The surface this antibody had to recognize was awkward because it was chemically mixed. Most of it was helical, with acidic side chains at one end, a histidine and a phenylalanine near the middle, and a greasy stretch of alanine, tyrosine and isoleucine beyond them. A binder had to answer charge in one place and cover hydrophobic surface in another, without putting the wrong chemistry in either. The target was the plasmid stabilization system protein from Calycomorphotria hydatis. The structures and binding effects described here are plausible, but they were computed, not measured.

Target sequence: MSYRVVFTPRAERELDQATDWWSENRDHFQAANWYIGFSDKIYGLADNPLLWPVADENDLVDFEVRQLNYGLSSHPTHRALFTVIEPDVVLVLTIRHLAQHRLTADDLDVTPN
Starting antibody, heavy and light variable domains: VH: QVQLQESGAELVRPGASVKLSCKASGYDFTKSEMNWVKQRPGQGLEWIGNIKAKDGSTNYNQKFKDKATLTVDKSSNTAYIQLSSPTSEDSAVYYCTRIHRFIFYWGQGTTLTVSA VL: DIQLTQSPALMSASPGEKVTMTCSASSSINFVYWYQQKPRSSPKPWIYLTNKLLSGVPARFSGSGSGTSYSLTISSMEAEDAATYYCQQAQSNPATFGGGTKLELK

Predicted complex (target, then binder):
Amino acid sequence: MSYRVVFTPRAERELDQATDWWSENRDHFQAANWYIGFSDKIYGLADNPLLWPVADENDLVDFEVRQLNYGLSSHPTHRALFTVIEPDVVLVLTIRHLAQHRLTADDLDVTPN
Amino acid sequence: QVQLQESGAELVRPGASVKLSCKASGYDFTKSEMNWVKQRPGQGLEWIGNIKAKDGSTNYNQKFKDKATLTVDKSSNTAYIQLSSPTSEDSAVYYCTRIHRFIFYWGQGTTLTVSA
Amino acid sequence: DIQLTQSPALMSASPGEKVTMTCSASSSINFVYWYQQKPRSSPKPWIYLTNKLLSGVPARFSGSGSGTSYSLTISSMEAEDAATYYCQQAQSNPATFGGGTKLELK
């Protein structure tokens, strides 16, 4: 069964901001390759989202949060936090650099505005 | 509003070094790369290379590494391309262009004519 | 280097005709850019990330493709669409452009 992968507005902005970081601190070729690779990996959650590990932040909320790591090299630099919403949605909640501190519950709030 | 204002048309003799300019406004010049593109009639568009305004580091298309030198002046938000030993094959329109979030913003182009 | 080959090099269309032009890559890429250029003007960004139209680009334009095969389509030709169209890749160093498709009004 295939899931539909959906980004929150926050996760979309964070993906864009991280792409900006690569462009500003490396070059646009690396930025493009990072964006493509991470996006492809995130959209791959459509097939097997429950194979990815539960995130430490799972203790902060009453729904299951999982994580997916990615980097251009063998060392990951970023992670995506997501939750599976039955019957067929993967909701990408936030995209973070691995060096950032752990999130709070407010960072994982999916309450509509 | 992003604007890239290129220098005016140039007519030079072969071998006379020439330097073209591109003045940027409407964004933080130091957080971006400036790219240069050559266009000859019938030859299409060729990427020459880019330069980071922050530290002056460059990345050249190997085809142009012995022809073009890219520099910046951060105090005036201006990028430059210098062409060494120009020949008739260097006669072209030269564009500066800036990429931001997968969109390229182009200057108006500078026509260089190298007359024999 | 990734070579982009555009086809056809030259084409004509009457008002109202559907126009399709192609951009083939020498190796697989994930997206292309498209530019419209008219005489004495700089190339104008037209389509980015394969299928996203720049602001102000008429809805009759569309882009599609993946891997090594990409296309630009005009659903109904208008006189103002006569121009040269270029595709570009900028994910592999060096960035490269196709040779262009010149579209003329018949």
């Amino acid at each position: 069964m295939s899931y539909r992968v959906v980004f929150t507005p926050r996760a979309e902005r964070e993906l864009d901001q991280a792409t900006d970081w690569w462009s500003e601190n490396r070059d646009h070729f690396q930025a493009a390759n990072w964006y493509i690779g991470f996006s492809d990996k995130i959209y791959g959650l459509a097939d097997n989202p429950l194979l990815w590990p539960v995130a430490d932040e799972n203790d902060l909320v009453d729904f299951e949060v999982r994580q997916l790591n990615y980097g251009l090299s063998s060392h990951p630099t970023h992670r995506a936090l997501f939750t599976v919403i039955e019957p067929d949605v993967v909701l990408v909640l936030t995209i973070r650099h691995l060096a950032q501190h752990r999130l709070t519950a407010d960072d994982l709030d999916v309450t509509p505005n | 509003q992003v604007q890239l204002q290129e220098s005016g048309a140039e007519l030079v003799r072969p071998g006379a070094s020439v330097k073209l300019s591109c003045k940027a406004s409407g964004y933080d010049f130091t957080k971006s790369e400036m790219n240069w593109v050559k266009q000859r009639p019938g030859q299409g568009l060729e990427w020459i290379g880019n330069i980071k305004a922050k530290d002056g580091s460059t990345n050249y298309n190997q085809k142009f590494k012995d022809k073009a030198t890219l520099t910046v002046d951060k105090s005036s938000n201006t990028a430059y391309i210098q062409l060494s030993s120009p020949t008739s094959e260097d006669s072209a329109v030269y564009y500066c262009t800036r990429i931001h979030r997968f969109i390229f913003y182009w200057g108006q182009g500078t026509t260089l004519t190298v007359s024999a | 280097d990734i070579q982009l080959t555009q086809s056809p090099a030259l084409m004509s269309a009457s008002p109202g005709e559907k126009v399709t032009m192609t951009c083939s890559a020498s190796s697989s890429i994930n997206f292309v850019y498209w530019y419209q250029q008219k005489p004495r003007s700089s190339p104008k960004p037209w389509i980015y990330l394969t299928n996203k139209l720049l602001s102000g680009v008429p809805a009759r334009f569309s882009g599609s493709g993946s891997g090594t095969s990409y296309s630009l389509t005009i659903s109904s030709m208008e006189a103002e669409d006569a121009a040269t169209y270029y595709c570009q890749q900028a994910q592999s160093n060096p960035a490269t452009f196709g040779g262009g498709t010149k579209l003329e009004l018949k």

Numbering ran sequentially along each chain. Each variant was built on the current lead, meaning the best design so far, and replaced it only if it ranked superior.

The first variant worked in CDR-L3 with light A90F, Q91N and N93T. In the starting design, light Ala90 only grazed the target's His28, Phe29 and Ala32. Light Gln91 made a backbone hydrogen bond to Asn33 and packed on Ile36, while light Asn93 packed on Phe29. The variant was inferior by the score, and the current lead stayed. Phe90 now packed on His28 and Asn91 on Phe29, but the bond to Asn33 was gone and Thr93 held no lasting contact. The lost contacts may have outweighed the gained ones.

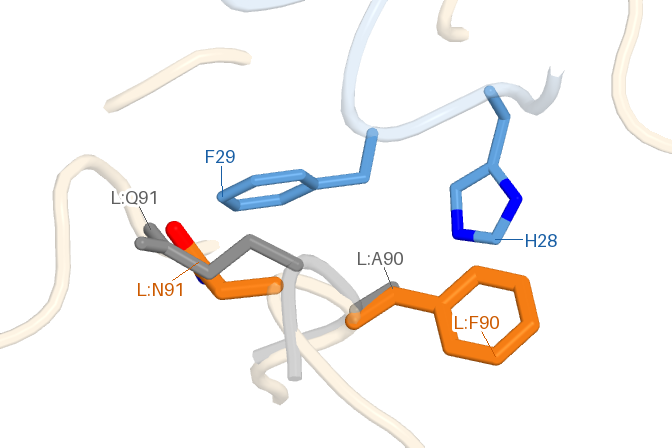
Light Q91N and A90F beside target His28 and Phe29, with the old side chains in gray, the new ones in orange and the target's residues in blue. In every panel, a dashed line is a polar contact in that particular model; a bond that most other predictions lack is treated as absent in the text.

Next came three heavy-chain substitutions: N35V in CDR-H1, and I99L and R101I in CDR-H3. Heavy Asn35 lay at the edge of His28 and heavy Ile99 packed on that histidine. Heavy Arg101 packed on Asp20 and formed a salt bridge with it. This variant ranked far inferior, so the lead was unchanged. The model could not place it reliably, leaving no new contacts to read. Isoleucine cannot pair with an acid, which may have contributed.

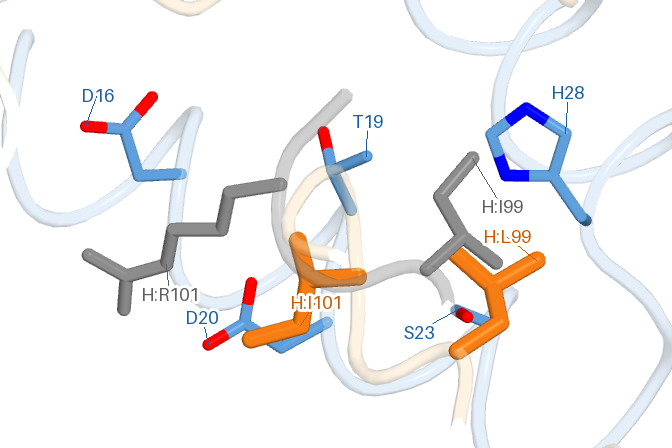
Heavy R101I and I99L, with target Asp16, Thr19, Asp20, Ser23 and His28.

Another variant combined heavy K31R, R101Y and F102Y with light N93L. Heavy Lys31 packed on Glu24, heavy Arg101 held its salt bridge to Asp20, and heavy Phe102 packed on Thr19, Ala32 and Tyr35. Light Asn93 sat against Phe29. By the score it was far inferior, and the lead stood. No trustworthy placement emerged. K31R kept its positive charge, but R101Y gave one up opposite Asp20, a plausible part of the cost.

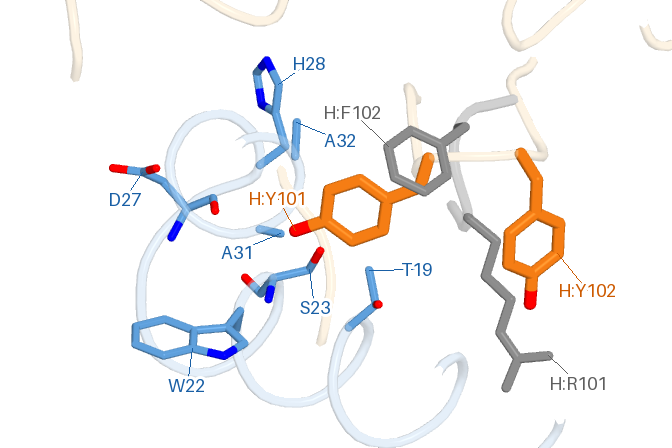
Heavy R101Y and F102Y, with target Thr19, Trp22, Ser23, Asp27, His28, Ala31 and Ala32.

Heavy K31D and N59F were then joined with light A90Y and S92N. Lys31 was the residue resting on Glu24; heavy Asn59, in CDR-H2, and light Ser92 each had only slight contact with Phe29, and light Ala90 skimmed His28, Phe29 and Ala32. The variant proved far inferior by the score and was not carried forward. Its pose was too uncertain to interpret, though an aspartate facing Glu24 would be expected to meet repulsion.

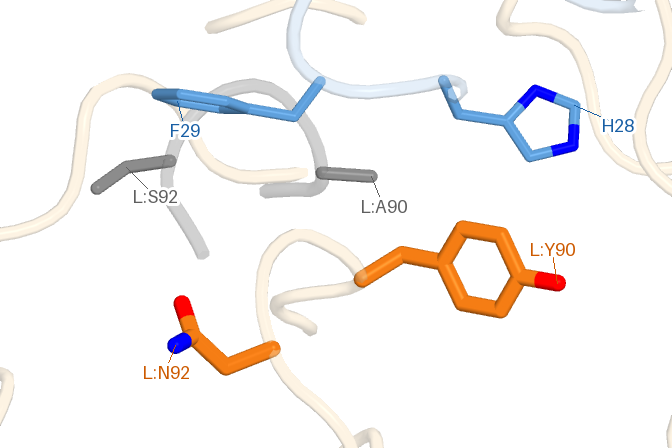
Light A90Y and S92N, with target His28 and Phe29.

Heavy N59D, I99L and R101N followed. They altered the residue near Phe29, the one packed on His28 and the partner of Asp20. Again the result was far inferior, and the lead held. The interface could not be modelled with confidence. Asparagine is neutral, so the salt bridge could not have survived, but I99L was present here as it had been with R101I, and the two effects could not be separated.

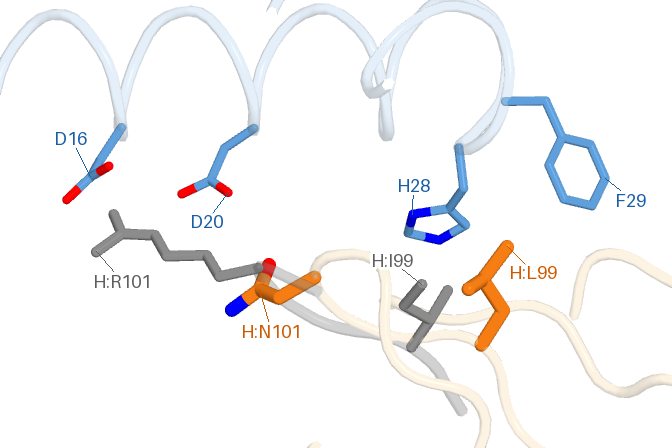
Heavy R101N and I99L, with target Asp16, Asp20, His28 and Phe29.

In the next variant, heavy E33Y and F102R accompanied light Q91N. Heavy Glu33, in CDR-H1, packed on Asp27 and hydrogen-bonded to both the side chain and the backbone of His28. Phe102 covered Thr19, Ala32 and Tyr35, and light Gln91 touched Asn33 and Ile36. The variant ranked far inferior, leaving the lead in place. No dependable pose was found. Arginine would have put a charge where an aromatic ring had met largely hydrophobic surface, a likely handicap.

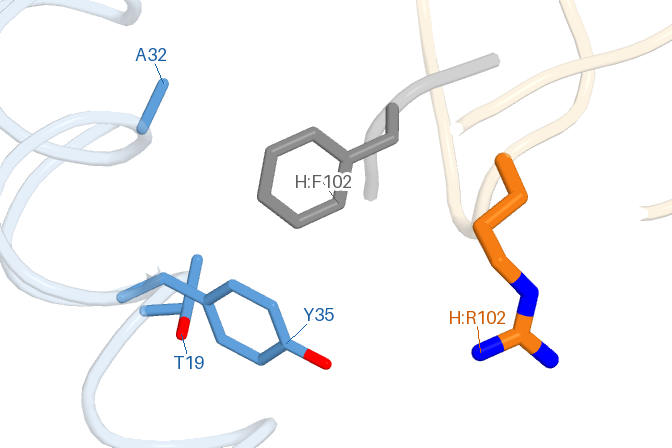
Heavy F102R, with target Thr19, Ala32 and Tyr35.

Heavy K31R came back, this time with light N30V, S92I and P94S. Lys31 packed on Glu24, and light Asn30, in CDR-L1, packed on Ile36. Light Ser92 and Pro94 had only marginal contact with Phe29. This too was far inferior by the score, and nothing was carried forward. The modelled position was unreliable, and the old contacts did not explain so large a drop, since K31R preserved the charge and valine is compatible with isoleucine.

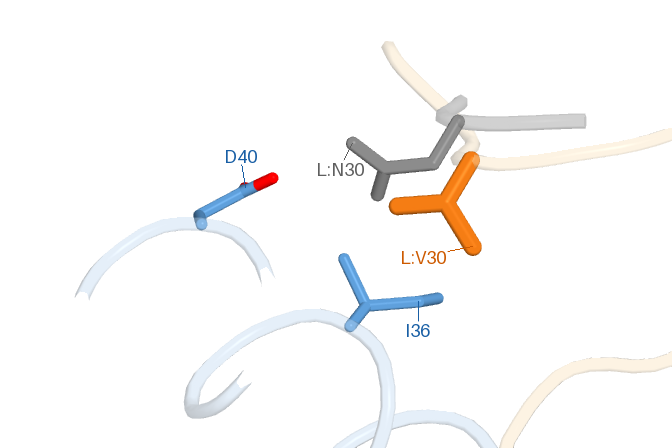
Light N30V, with target Ile36 and Asp40.

Heavy E33L and K52R were tried alongside light A95L. Glu33 served Asp27 and His28 as before. The side chain of heavy Lys52, in CDR-H2, hydrogen-bonded to the backbone of Ser23 and Arg26 and packed on Arg26, while light Ala95 packed on Phe29. The outcome was far inferior, and the lead remained. The model settled on no clear arrangement. Leucine's side chain cannot form hydrogen bonds, so the loss of those to His28 may have hurt.

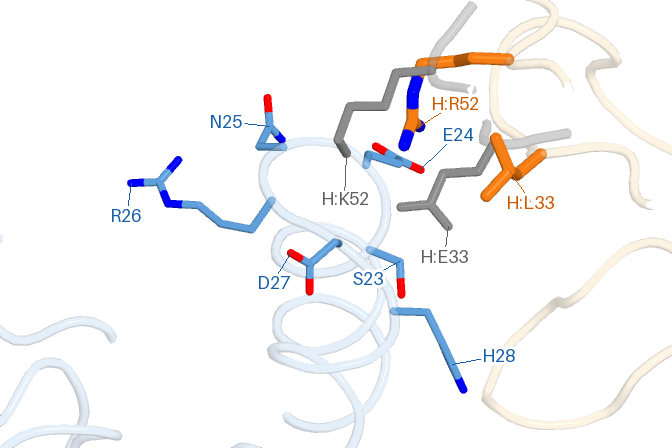
Heavy K52R and E33L, with target Ser23, Glu24, Asn25, Arg26, Asp27 and His28.

Heavy H100T was paired with light N30D and A95T. Heavy His100 scarcely met Asp20; light Asn30 packed on Ile36 and light Ala95 on Phe29. The variant was inferior, though not drastically, and the lead was kept. Asp30 and Thr95 retained their packing, while Thr100 found no stable partner. Elsewhere, light Phe31 gained Ala32, but Arg101 no longer packed on Asp20 and Lys52 lost its bond to the backbone of Ser23. Asp30 also lay close to the target's Asp40, and repulsion between the like charges was a probable penalty.

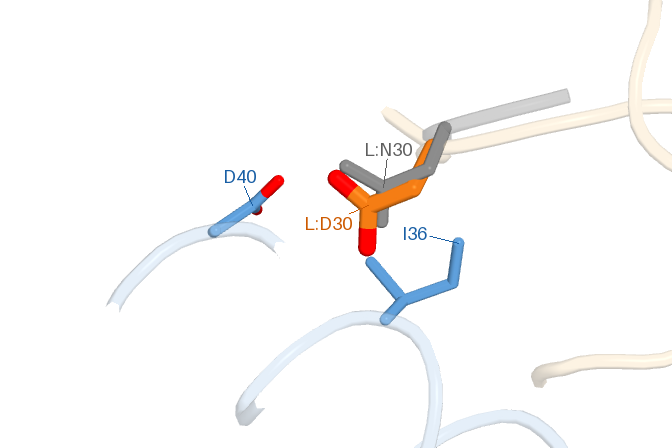
Light N30D, with target Ile36 and Asp40.

The following variant carried heavy M34F, I99V and R101N plus light Q91S. Heavy Met34 had no lasting target contact. Ile99 packed on His28, Arg101 paired with Asp20, and Gln91 contacted Asn33 and Ile36. The score put it level with the lead, so the lead was retained. The pose shifted: Val99 kept His28, Ser91 hydrogen-bonded to Asn33, and heavy Asn50 and Asn59 gained hydrogen bonds to Asp27. Asn101 touched nothing steadily. Those new polar contacts may have offset the missing salt bridge, whose loss was evidently not always ruinous.

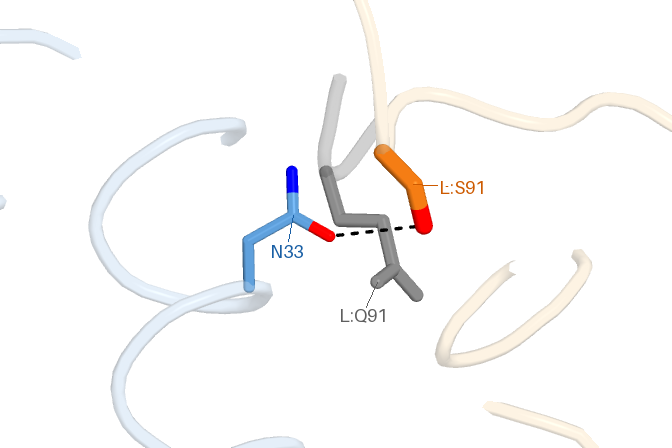
Light Q91S, with target Asn33.

Heavy K54Q was combined with light S92A, N93D and A95T. Heavy Lys54, in CDR-H2, just reached Asn25, while the three light-chain residues lay against Phe29, Ser92 only lightly. The variant ranked far inferior and the lead did not change. With no reliable pose, the modest contacts involved gave no clear account of the size of the fall.

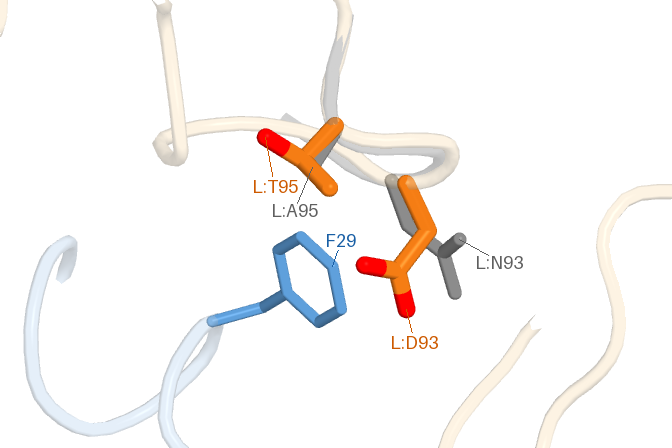
Light N93D and A95T, with target Phe29.

Heavy E33S, N50A and R101P were introduced with light A95Y. Glu33 contacted Asp27 and His28, heavy Asn50 brushed His28 and Phe29, Arg101 bridged to Asp20, and Ala95 packed on Phe29. By the score the variant was far inferior, so the lead survived. The predicted pose was not dependable. Proline, like the other replacements tried at heavy 101, could not supply the positive charge facing Asp20, which may have been one cause among several.

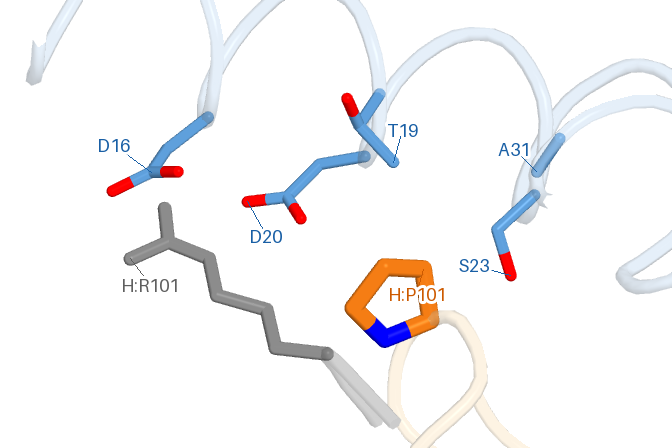
Heavy R101P, with target Asp16, Thr19, Asp20, Ser23 and Ala31.

Heavy N59Q, I99T and H100N were then tested with light N30T. The original residues, in that order, grazed Phe29, packed on His28, skirted Asp20 and packed on Ile36. The variant was inferior, and the lead stayed. Yet Gln59 gained a hydrogen bond to Asp27 and packed on both Asp27 and Phe29, Thr99 kept His28, and Thr30 kept Ile36. Only Asn100 lost its slight contact. The contacts did not explain the result.

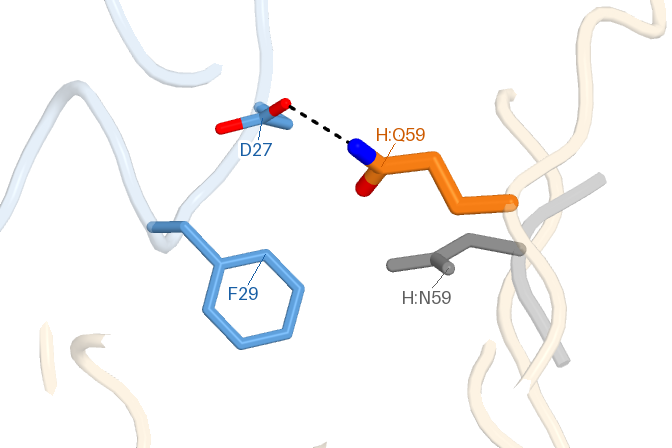
Heavy N59Q, with target Asp27 and Phe29.

Next, heavy F102L was joined by light A90L, Q91N and A95S. Phe102 packed on Thr19, Ala32 and Tyr35; Ala90 had marginal contact around His28 and Phe29; Gln91 reached Asn33 and Ile36; Ala95 packed on Phe29. This variant was superior by the score and became the current lead. Leu102 kept its predecessor's contacts and added Ala31, while Leu90 now packed on His28 and Phe29. Asn91 kept the backbone hydrogen bond to Asn33, and Ser95 stayed on Phe29. Leucine's greasy side chains probably suited these surfaces, but the four changes could not be credited separately.

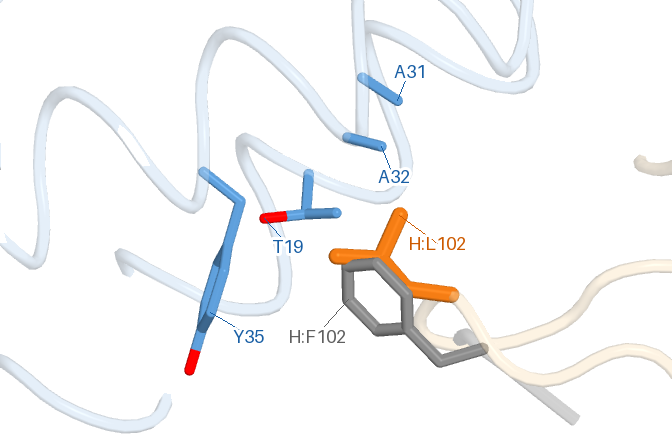
Heavy F102L, with target Thr19, Ala31, Ala32 and Tyr35.

On that new lead, heavy T30S and I99V were combined with light P94S. Heavy Thr30 made no stable contact, Ile99 packed on His28, and Pro94 barely met Phe29. The variant ranked superior and in turn became the current lead. Val99 still packed on His28, and neither new serine found a steady partner. Around them, Leu102 gained His28 and light Asn30 gained a hydrogen bond to Asn33, while Glu33 lost its side-chain bond to His28 and heavy Trp47 left Phe29. The smaller valine may have helped the neighboring residues settle, though this was not isolated.

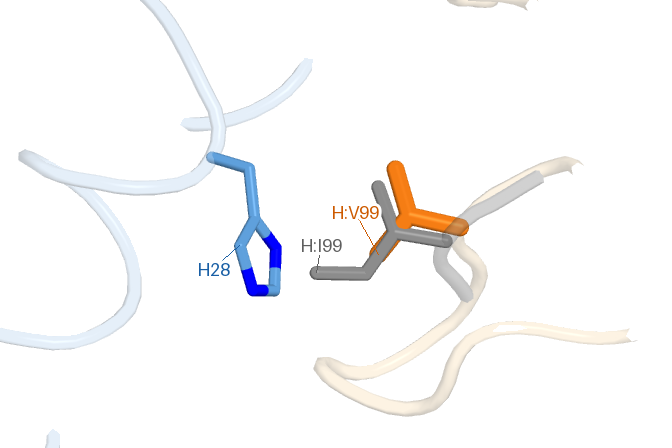
Heavy I99V, with target His28.

Heavy K31R and F104I were tried with light L49R and S92R. Lys31 packed on Glu24 and heavy Phe104 on His28. Light Leu49, in CDR-L2, covered Tyr35 and Ile36, and light Ser92 now hydrogen-bonded to Asp27. The variant was far inferior, and the lead was kept. No pose could be trusted. Arginine at light 49 would have set a charge against a largely hydrophobic patch, a plausible contributor.

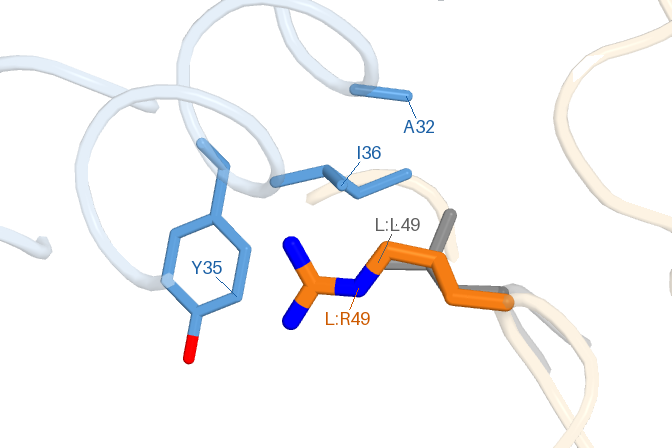
Light L49R, with target Ala32, Tyr35 and Ile36.

The best design overall was therefore the lead carrying heavy T30S, I99V and F102L with light A90L, Q91N, P94S and A95S. It ranked far superior to the starting antibody, and its interface was modelled with moderate confidence.

Final antibody, heavy and light variable domains: VH: QVQLQESGAELVRPGASVKLSCKASGYDFSKSEMNWVKQRPGQGLEWIGNIKAKDGSTNYNQKFKDKATLTVDKSSNTAYIQLSSPTSEDSAVYYCTRVHRLIFYWGQGTTLTVSA VL: DIQLTQSPALMSASPGEKVTMTCSASSSINFVYWYQQKPRSSPKPWIYLTNKLLSGVPARFSGSGSGTSYSLTISSMEAEDAATYYCQQLNSNSSTFGGGTKLELK

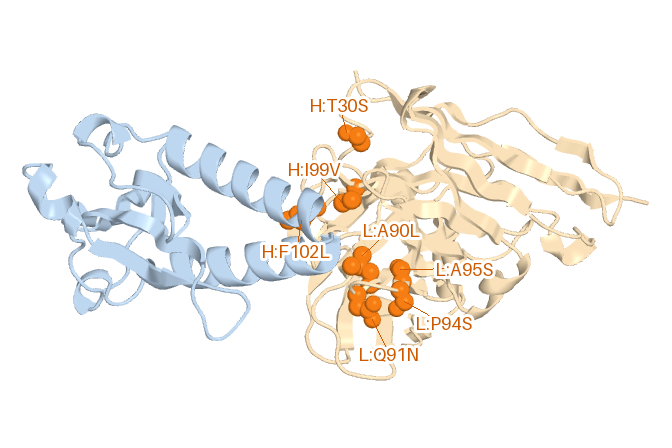
The whole final complex, with the target in pale blue, the binder in pale orange and the side chains that differ from the start as orange spheres.

Taken together, the predictions favored a binder that matched its chemistry to each part of the site. At the acidic end they favored positive charge: heavy Arg101 bridged to Asp16 and Asp20 in the final model, and heavy Lys31 packed on Glu24. Neutral replacements at 101 accompanied large losses, except in the one variant whose shifted pose left it level. At 31, both arginine and aspartate appeared only in far inferior variants, always in company, so lysine was the safer choice.

Over the hydrophobic stretch, the predictions favored aliphatic side chains of moderate size: Leu102 on the heavy chain, and Leu90 and Leu49 on the light. Tyrosine or arginine at heavy 102, phenylalanine or tyrosine at light 90, and arginine at light 49 all came with poorer scores. Against His28, valine at heavy 99 was level or superior, whereas leucine and threonine appeared only in inferior variants.

Polar side chains had their place too. Light Asn30 and Ser92 hydrogen-bonded to Asn33 and Asp27 in the final model, and every variant that replaced either one was inferior. Heavy Glu33 was also best left alone, although its role in the final contacts had faded. Light 91 was less clear, since asparagine occurred in both superior and inferior variants. The main things to avoid were negative charge near Glu24 or Asp40, and charge buried against the greasy patch. Because the substitutions came in groups, these remained preferences suggested by the predictions, not proven rules.